# Nanobody variants against a Bacillota metal-binding protein

The target was a metal-binding protein from Bacillota, possibly a single domain of it.

Target sequence: MKAYLQNGNFSEIKAIDDVHCIHITQEVRDRCADNYCGFYGKNYMCPPSVGDLEYYQKLILTYQKGLIFSKIYALKNKYDHQGMVNSGLEFRDAIQKINKAAKAENRDCLFFTAGTCSICETCAILSQEPCRFPDETMPSLEASGIDVVTLSRDLGMNYNNGPNKVTYFGLVLYQD

Starting nanobody (VHH, 112 residues): EVQLVESGGGLVQAGGSLRLSCVASGITTITGVMAWYRQPPGNERDWVATIKNGKSVYADSVKGRFTVSRDNAKNTLYLQMNSLEPEDTATYYCWDKFRIIWGQGTLVTVSS

A model of the two together, with the target as the first chain:
Amino acid sequence: MKAYLQNGNFSEIKAIDDVHCIHITQEVRDRCADNYCGFYGKNYMCPPSVGDLEYYQKLILTYQKGLIFSKIYALKNKYDHQGMVNSGLEFRDAIQKINKAAKAENRDCLFFTAGTCSICETCAILSQEPCRFPDETMPSLEASGIDVVTLSRDLGMNYNNGPNKVTYFGLVLYQD
Amino acid sequence: EVQLVESGGGLVQAGGSLRLSCVASGITTITGVMAWYRQPPGNERDWVATIKNGKSVYADSVKGRFTVSRDNAKNTLYLQMNSLEPEDTATYYCWDKFRIIWGQGTLVTVSS
């Protein structure tokens, strides 16, 4: 699995030897439910359609190991909103390509990204149409309720990397 | 127009078995993520089981007793329920995540 991540040029990659250290909390999910990112009900990979927390709790336990990874992006300044949007899109696109490559080799893996699905310019949920890419779309860490702050800290990762930077986190769970 | 139709519910004695079916109409395939939910009388709808591409996960209350499966050729989702208990009494619904559609439900009553 780690070899697949090399194509993403991630800043940090840490191993998770026991998936039981991954905590899912209602508090993390509630930030999505409060529509804090503006996508609640507007994307298949946001609440409520993303699915129940208990489902993700049980799904995680079907895997043995994980890799948590991050990428640091430089911003022009603290108000560089377009840079935040563009870096988020780049981060999610890199993970999507890695997921497709791993799945093409029949790897049993599950990727979590930062932010909601951005495969389509406009999610099909808004026109009451089926998801166009059901095998390619990935849940976000927040929508899955994953406490990435605690997980990254416990593994010695840098969650905040100083001024004029944004750091995105991803997670992959897999079988040996 | 896509519809999910559950069937196979009924009255069964405790310890018995029942197989529920959910047939999708108006489409040629049921792909992606499908789930079973149940609503006990007077209670909220609870998650039971989810299946994605042959991987299935279960709520603790049904693990080891219930099995979810899918026949893509028949556009049908199944829930095999074994060792039924009175607490399993509910209306059972199937759900398609990537269409956000629910079936109308099938009632399962487990007598003591």

The site comprised a helical surface, including target Ser49, Glu54, Tyr55 and Lys58, and loops bearing Tyr44, Met45 and the stretch from Pro130 to Thr137. Numbering is sequential along each chain, without an antibody scheme. All structures and binding effects were computed, and none was tested experimentally. Each variant was built on and compared with the reference, the best design up to that point, initially the starting nanobody.

## 1. T50P and K97S

Combining T50P in CDR2 with K97S in CDR3 gave a much poorer predicted binder. Binder Thr50 had rested against target Tyr55, while Lys97 hydrogen-bonded to target Tyr56 and the Val50 backbone. The variant could not be placed reliably. Serine's short reach and proline's backbone constraint were both plausible causes.

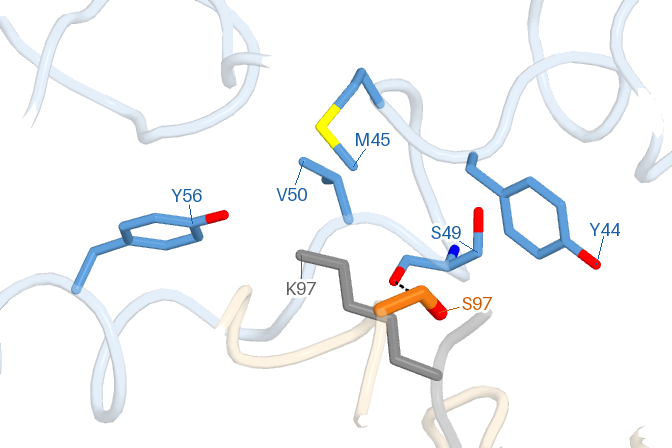
K97S is shown near target Ser49, Val50 and Tyr56, with the old side chain gray, the new one orange and target residues blue. In every panel, a dashed line is a polar contact in that particular model; only those that persist from model to model count as bonds in the text.

## 2. I100K

The CDR3 mutation I100K produced a much poorer predicted binder. Binder Ile100 had nestled against target Tyr44, Ser49 and Ile125. No dependable complex emerged with lysine, probably because its charge suited this largely nonpolar patch badly.

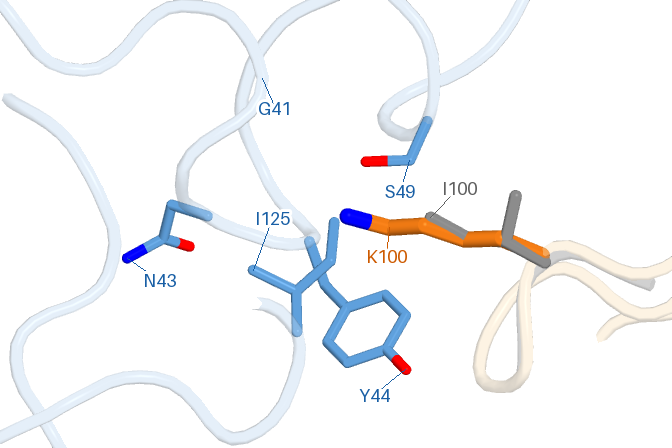
I100K, overlaid on the reference pose, is shown with target Tyr44, Ser49 and Ile125.

## 3. G32M, N53D and A59G

With G32M in CDR1 and N53D and A59G in CDR2, the nanobody was a far poorer predicted binder. The original residues had only grazed target Pro134, Asp135 and Glu54, respectively, and the new binding mode was uncertain. Methionine might have crowded the loop, or aspartate repelled Asp135, but the effects were not separated.

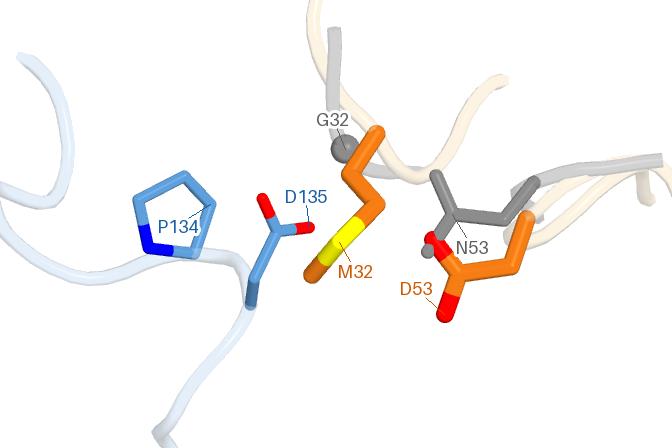
G32M and N53D, overlaid on the reference pose, are shown with target Pro134 and Asp135.

## 4. V57A and F98N

V57A in CDR2 plus F98N in CDR3 yielded a much poorer predicted binder, without a reliable placement. Binder Val57 had contacted target Tyr55, Lys58 and Leu59. Phe98 had lain among target Tyr44, Met45, Cys131, Pro134 and Thr137, its backbone hydrogen-bonded to Tyr44 and Cys131. Both mutations removed nonpolar surface, so either could have been responsible.

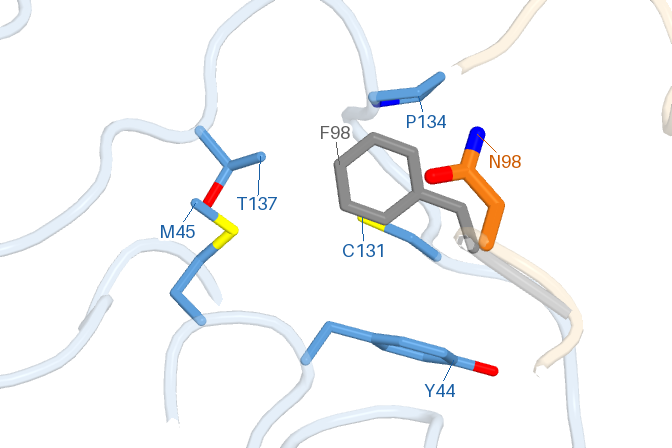
F98N, overlaid on the reference pose, is shown with target Tyr44, Met45, Cys131 and Pro134.

## 5. T50N, Y58F and F98V

The variant carrying T50N and Y58F in CDR2, with F98V, was a far poorer predicted binder. Binder Thr50 had packed against target Tyr55, whereas Tyr58 only brushed target Lys58. The new complex was unresolved. Valine may have been too small to replace the Phe98 ring, although the other mutations could have contributed.

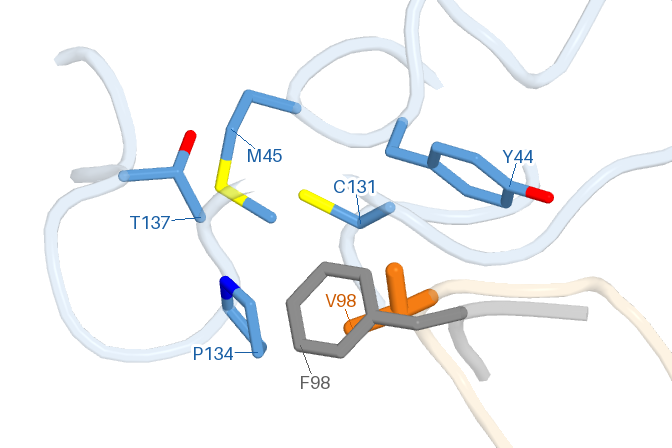
F98V is shown among target Tyr44, Met45, Cys131 and Pro134.

## 6. Y58T

Y58T alone made a poorer predicted binder, with an uncertain binding mode. Binder Tyr58 had made only marginal contact with target Lys58, so the contacts did not explain the decline.

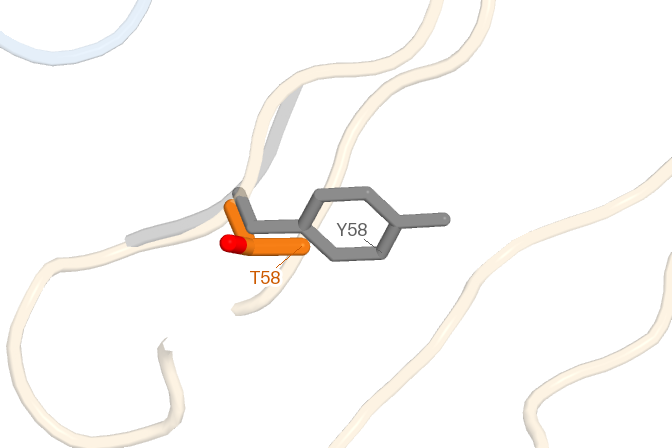
Y58T is shown with no target residue close enough to be drawn.

## 7. N53R, Y58T and R99T

N53R and Y58T, together with R99T in CDR3, gave a better predicted binder, which became the reference. Binder Arg53 formed a salt bridge with target Asp135, which asparagine had merely grazed. Thr99 retained the contact with target Pro130, and Thr58 stayed peripheral. Elsewhere, binder Lys55 gained packing against target Thr62, while Val57 lost target Leu59. Since Y58T alone had been unfavorable, the gain probably involved one or both of the other mutations.

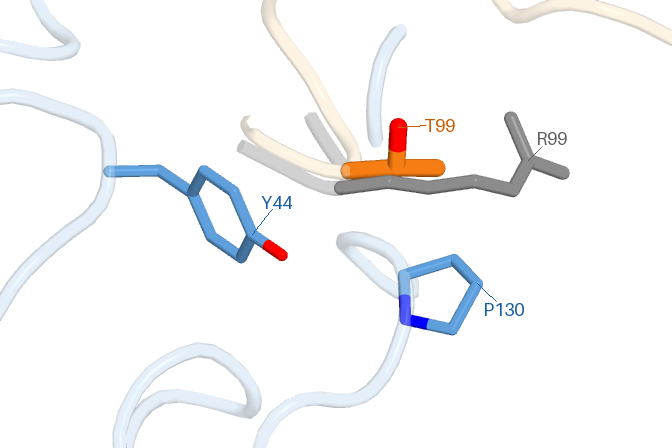
R99T is shown beside target Tyr44 and Pro130.

## 8. F98N

Introducing F98N by itself left a much poorer predicted binder that could not be positioned with confidence. This isolated the importance of binder Phe98. A small polar amide presumably could not reproduce the ring's packing against target Met45, Cys131 and Pro134.

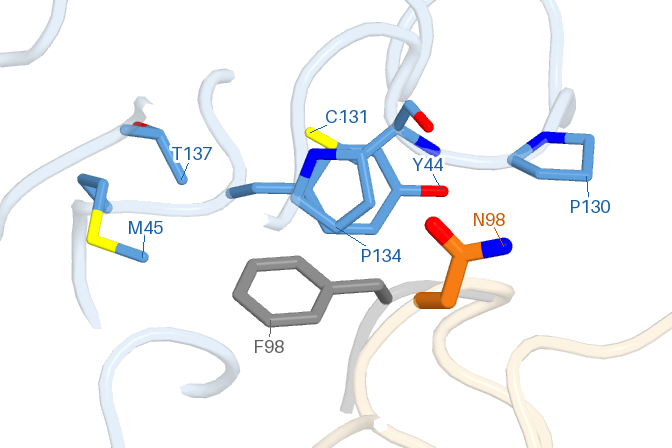
F98N, overlaid on the reference pose, is shown with target Met45, Cys131, Pro134 and Thr137.

## 9. R53S and F98L

Pairing R53S with F98L resulted in a far poorer predicted binder, with no settled binding mode. Serine removed the binder charge that had paired with target Asp135. Leucine kept position 98 hydrophobic but lacked the flat ring that had lain against target Met45 and Pro134. Either change might have mattered.

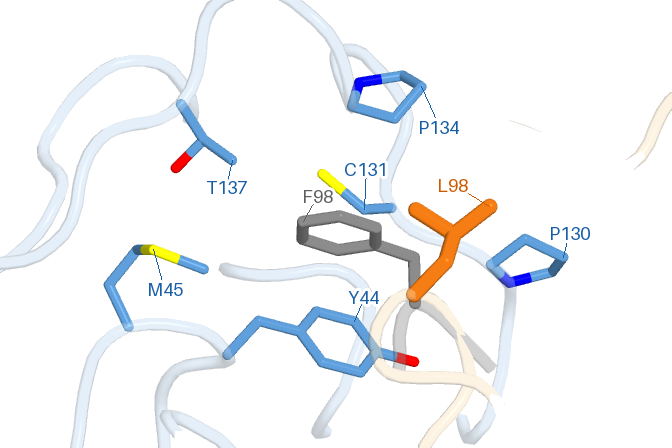
F98L is shown among target Tyr44, Met45, Cys131 and Pro134.

## 10. T31S and I100Q

T31S in CDR1, combined with I100Q, made a much poorer predicted binder whose placement was unreliable. Binder Thr31 had contacted target Pro134, and Ile100 had contacted target Tyr44 and Ile125. The result was consistent with a nonpolar preference at position 100, although losing the threonine methyl group could also have counted.

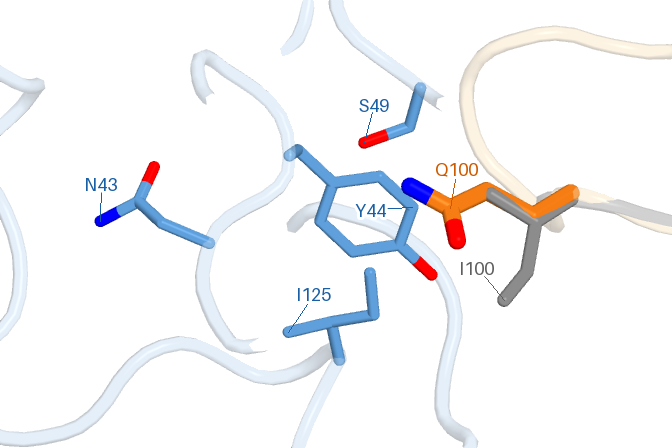
I100Q, overlaid on the reference pose, is shown with target Tyr44, Ser49 and Ile125.

## 11. K97L

The K97L variant was a far poorer predicted binder and gave no dependable complex. Binder Lys97 had packed against target Val50 and hydrogen-bonded to its backbone. Leucine's side chain cannot donate such a bond, suggesting that hydrophobic bulk alone was insufficient here.

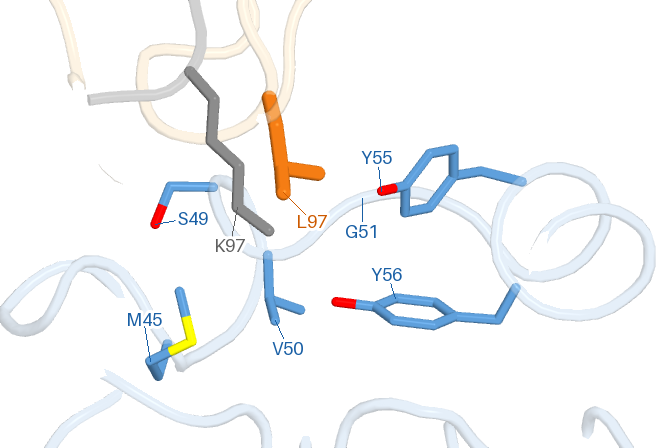
K97L is shown near target Ser49, Val50 and Tyr55.

## 12. A59Y

A much poorer predicted binder resulted from A59Y. Binder Ala59 had sat at the edge of contact with target Glu54. Tyrosine may have been too bulky there, but the variant's binding mode was too uncertain to establish a clash.

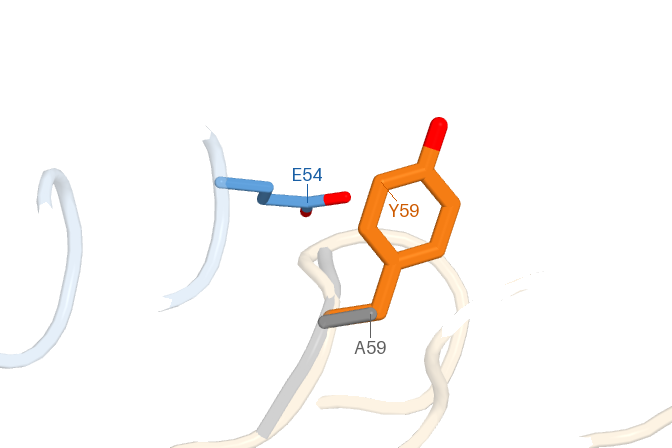
A59Y, overlaid on the reference pose, is shown with target Glu54.

## 13. K97H

K97H yielded a better predicted binder and was carried forward. In place of lysine's contacts with target Val50, binder His97 hydrogen-bonded to the target Ser49 backbone and packed against Tyr55. The hydrogen bond from binder Lys55 to target Thr62 also moved to that residue's backbone. Histidine plausibly suited the site by combining a ring with a hydrogen-bonding group, which leucine lacked and serine held on a shorter side chain.

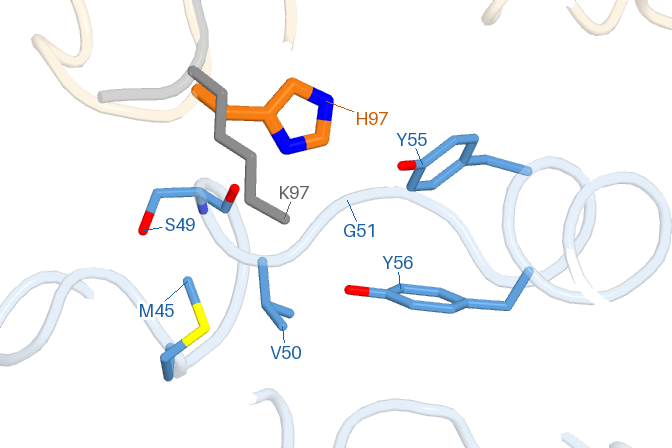
K97H is shown near target Ser49, Val50 and Tyr55.

## 14. F98N

In the His97 background, F98N gave a much poorer predicted binder, again without a reliable placement. Binder Phe98 had still packed against target Met45, Cys131, Pro134 and Thr137, and the neighboring histidine apparently could not compensate for its loss.

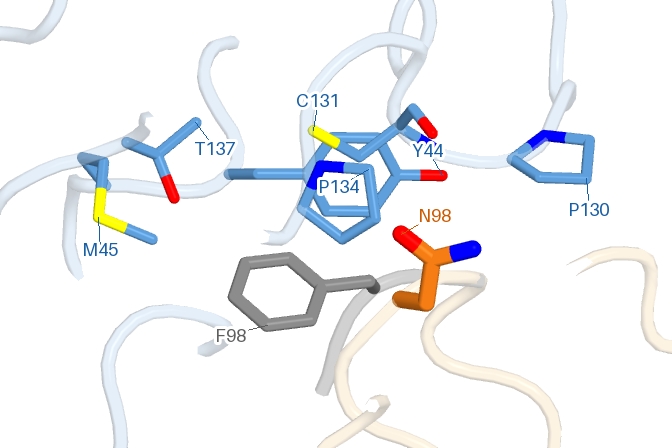
F98N is shown among target Met45, Cys131, Pro134 and Thr137.

## 15. K52R and R53Q

The adjacent CDR2 mutations K52R and R53Q produced a better predicted binder, adopted as the reference. Binder Arg52 packed against target Leu59, which lysine had only skimmed. In the preceding reference, binder Arg53 had lain near the similarly charged target Lys103, whereas neutral Gln53 approached it only lightly. Added packing, reduced repulsion or both could have explained the gain.

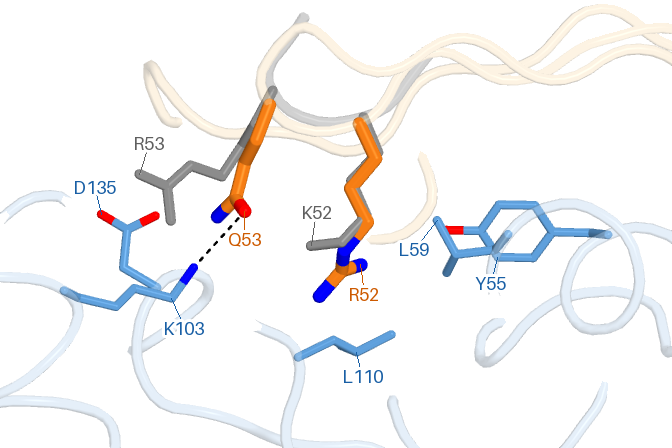
K52R and R53Q are shown with target Tyr55, Leu59, Lys103 and Asp135.

## 16. V33I, Q53R and F98N

Adding V33I in CDR1, Q53R and F98N made the nanobody a far poorer predicted binder. Binder Ile33, like valine, scarcely reached target Tyr55. Arg53 formed a salt bridge with target Asp135 but also approached the positive Lys103. Asn98 kept both backbone hydrogen bonds and packed against target Pro134, yet lost packing with Met45, Cys131 and Thr137. Given the results for F98N alone, this loss was probably a major cause.

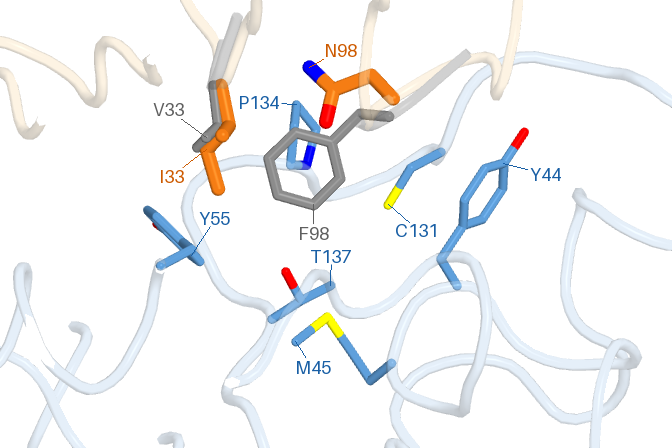
F98N and V33I are shown with target Met45, Tyr55, Cys131 and Pro134.

## 17. T29G, R52F and T99W

T29G in CDR1, R52F and T99W together gave a much poorer predicted binder. Binder position 29 had no persistent target contact before or after. Phe52 traded target Leu59 for Met45 and Tyr55, while Trp99 extended beyond Pro130 to Gln128 and Glu129.

The nanobody shifted, gaining contacts from its Thr31 to target Pro134 and from Gln53 to the Pro134 and Thr137 backbones. However, binder Tyr37 lost packing with target Asp52, Trp47 lost Tyr55, and Lys55 lost its bond to the Thr62 backbone. The larger rings may have pulled the binder away from these contacts.

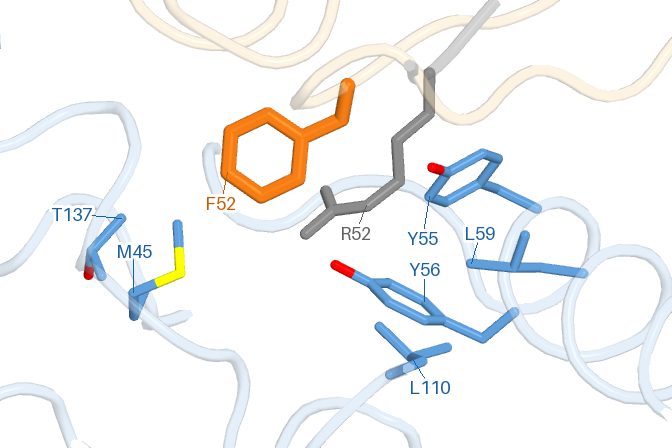
R52F is shown near target Met45, Tyr55 and Leu59.

## Final design and target preferences

Variant 15 was the best design, a much better predicted binder than the starting nanobody, with a confidently modeled interface. It carried K52R, N53Q, Y58T, K97H and R99T.

Final sequence: EVQLVESGGGLVQAGGSLRLSCVASGITTITGVMAWYRQPPGNERDWVATIRQGKSVTADSVKGRFTVSRDNAKNTLYLQMNSLEPEDTATYYCWDHFTIIWGQGTLVTVSS

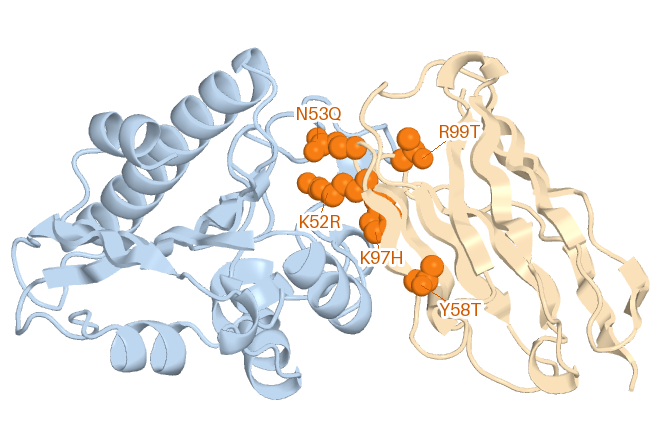
The final complex is shown with the target pale blue, the binder pale orange and the side chains differing from the start as orange spheres.

The predictions favored a CDR3 with phenylalanine at 98 against target Met45, Cys131, Pro134 and Thr137, isoleucine at 100 against target Tyr44 and Ile125, and histidine at 97, bonding to the target Ser49 backbone beside Tyr55. In CDR2, they favored Arg52 against target Leu59 together with neutral Gln53 near target Lys103.

Other modeled contacts persisted, although none was probed individually. Binder Trp47, Thr50 and Val57 surrounded target Tyr55, and Trp95 rested on target Ser49. Binder Tyr37 hydrogen-bonded to target Asp52, while binder Lys55 and Asp60 formed salt bridges with target Asp108 and Lys58, respectively.

The clearest substitutions to avoid, each predicted to be strongly unfavorable alone, were asparagine at binder position 98, lysine at 100, leucine at 97 and tyrosine at 59. Other replacements of Phe98, and large aromatics at 52 and 99, were disfavored only in combinations.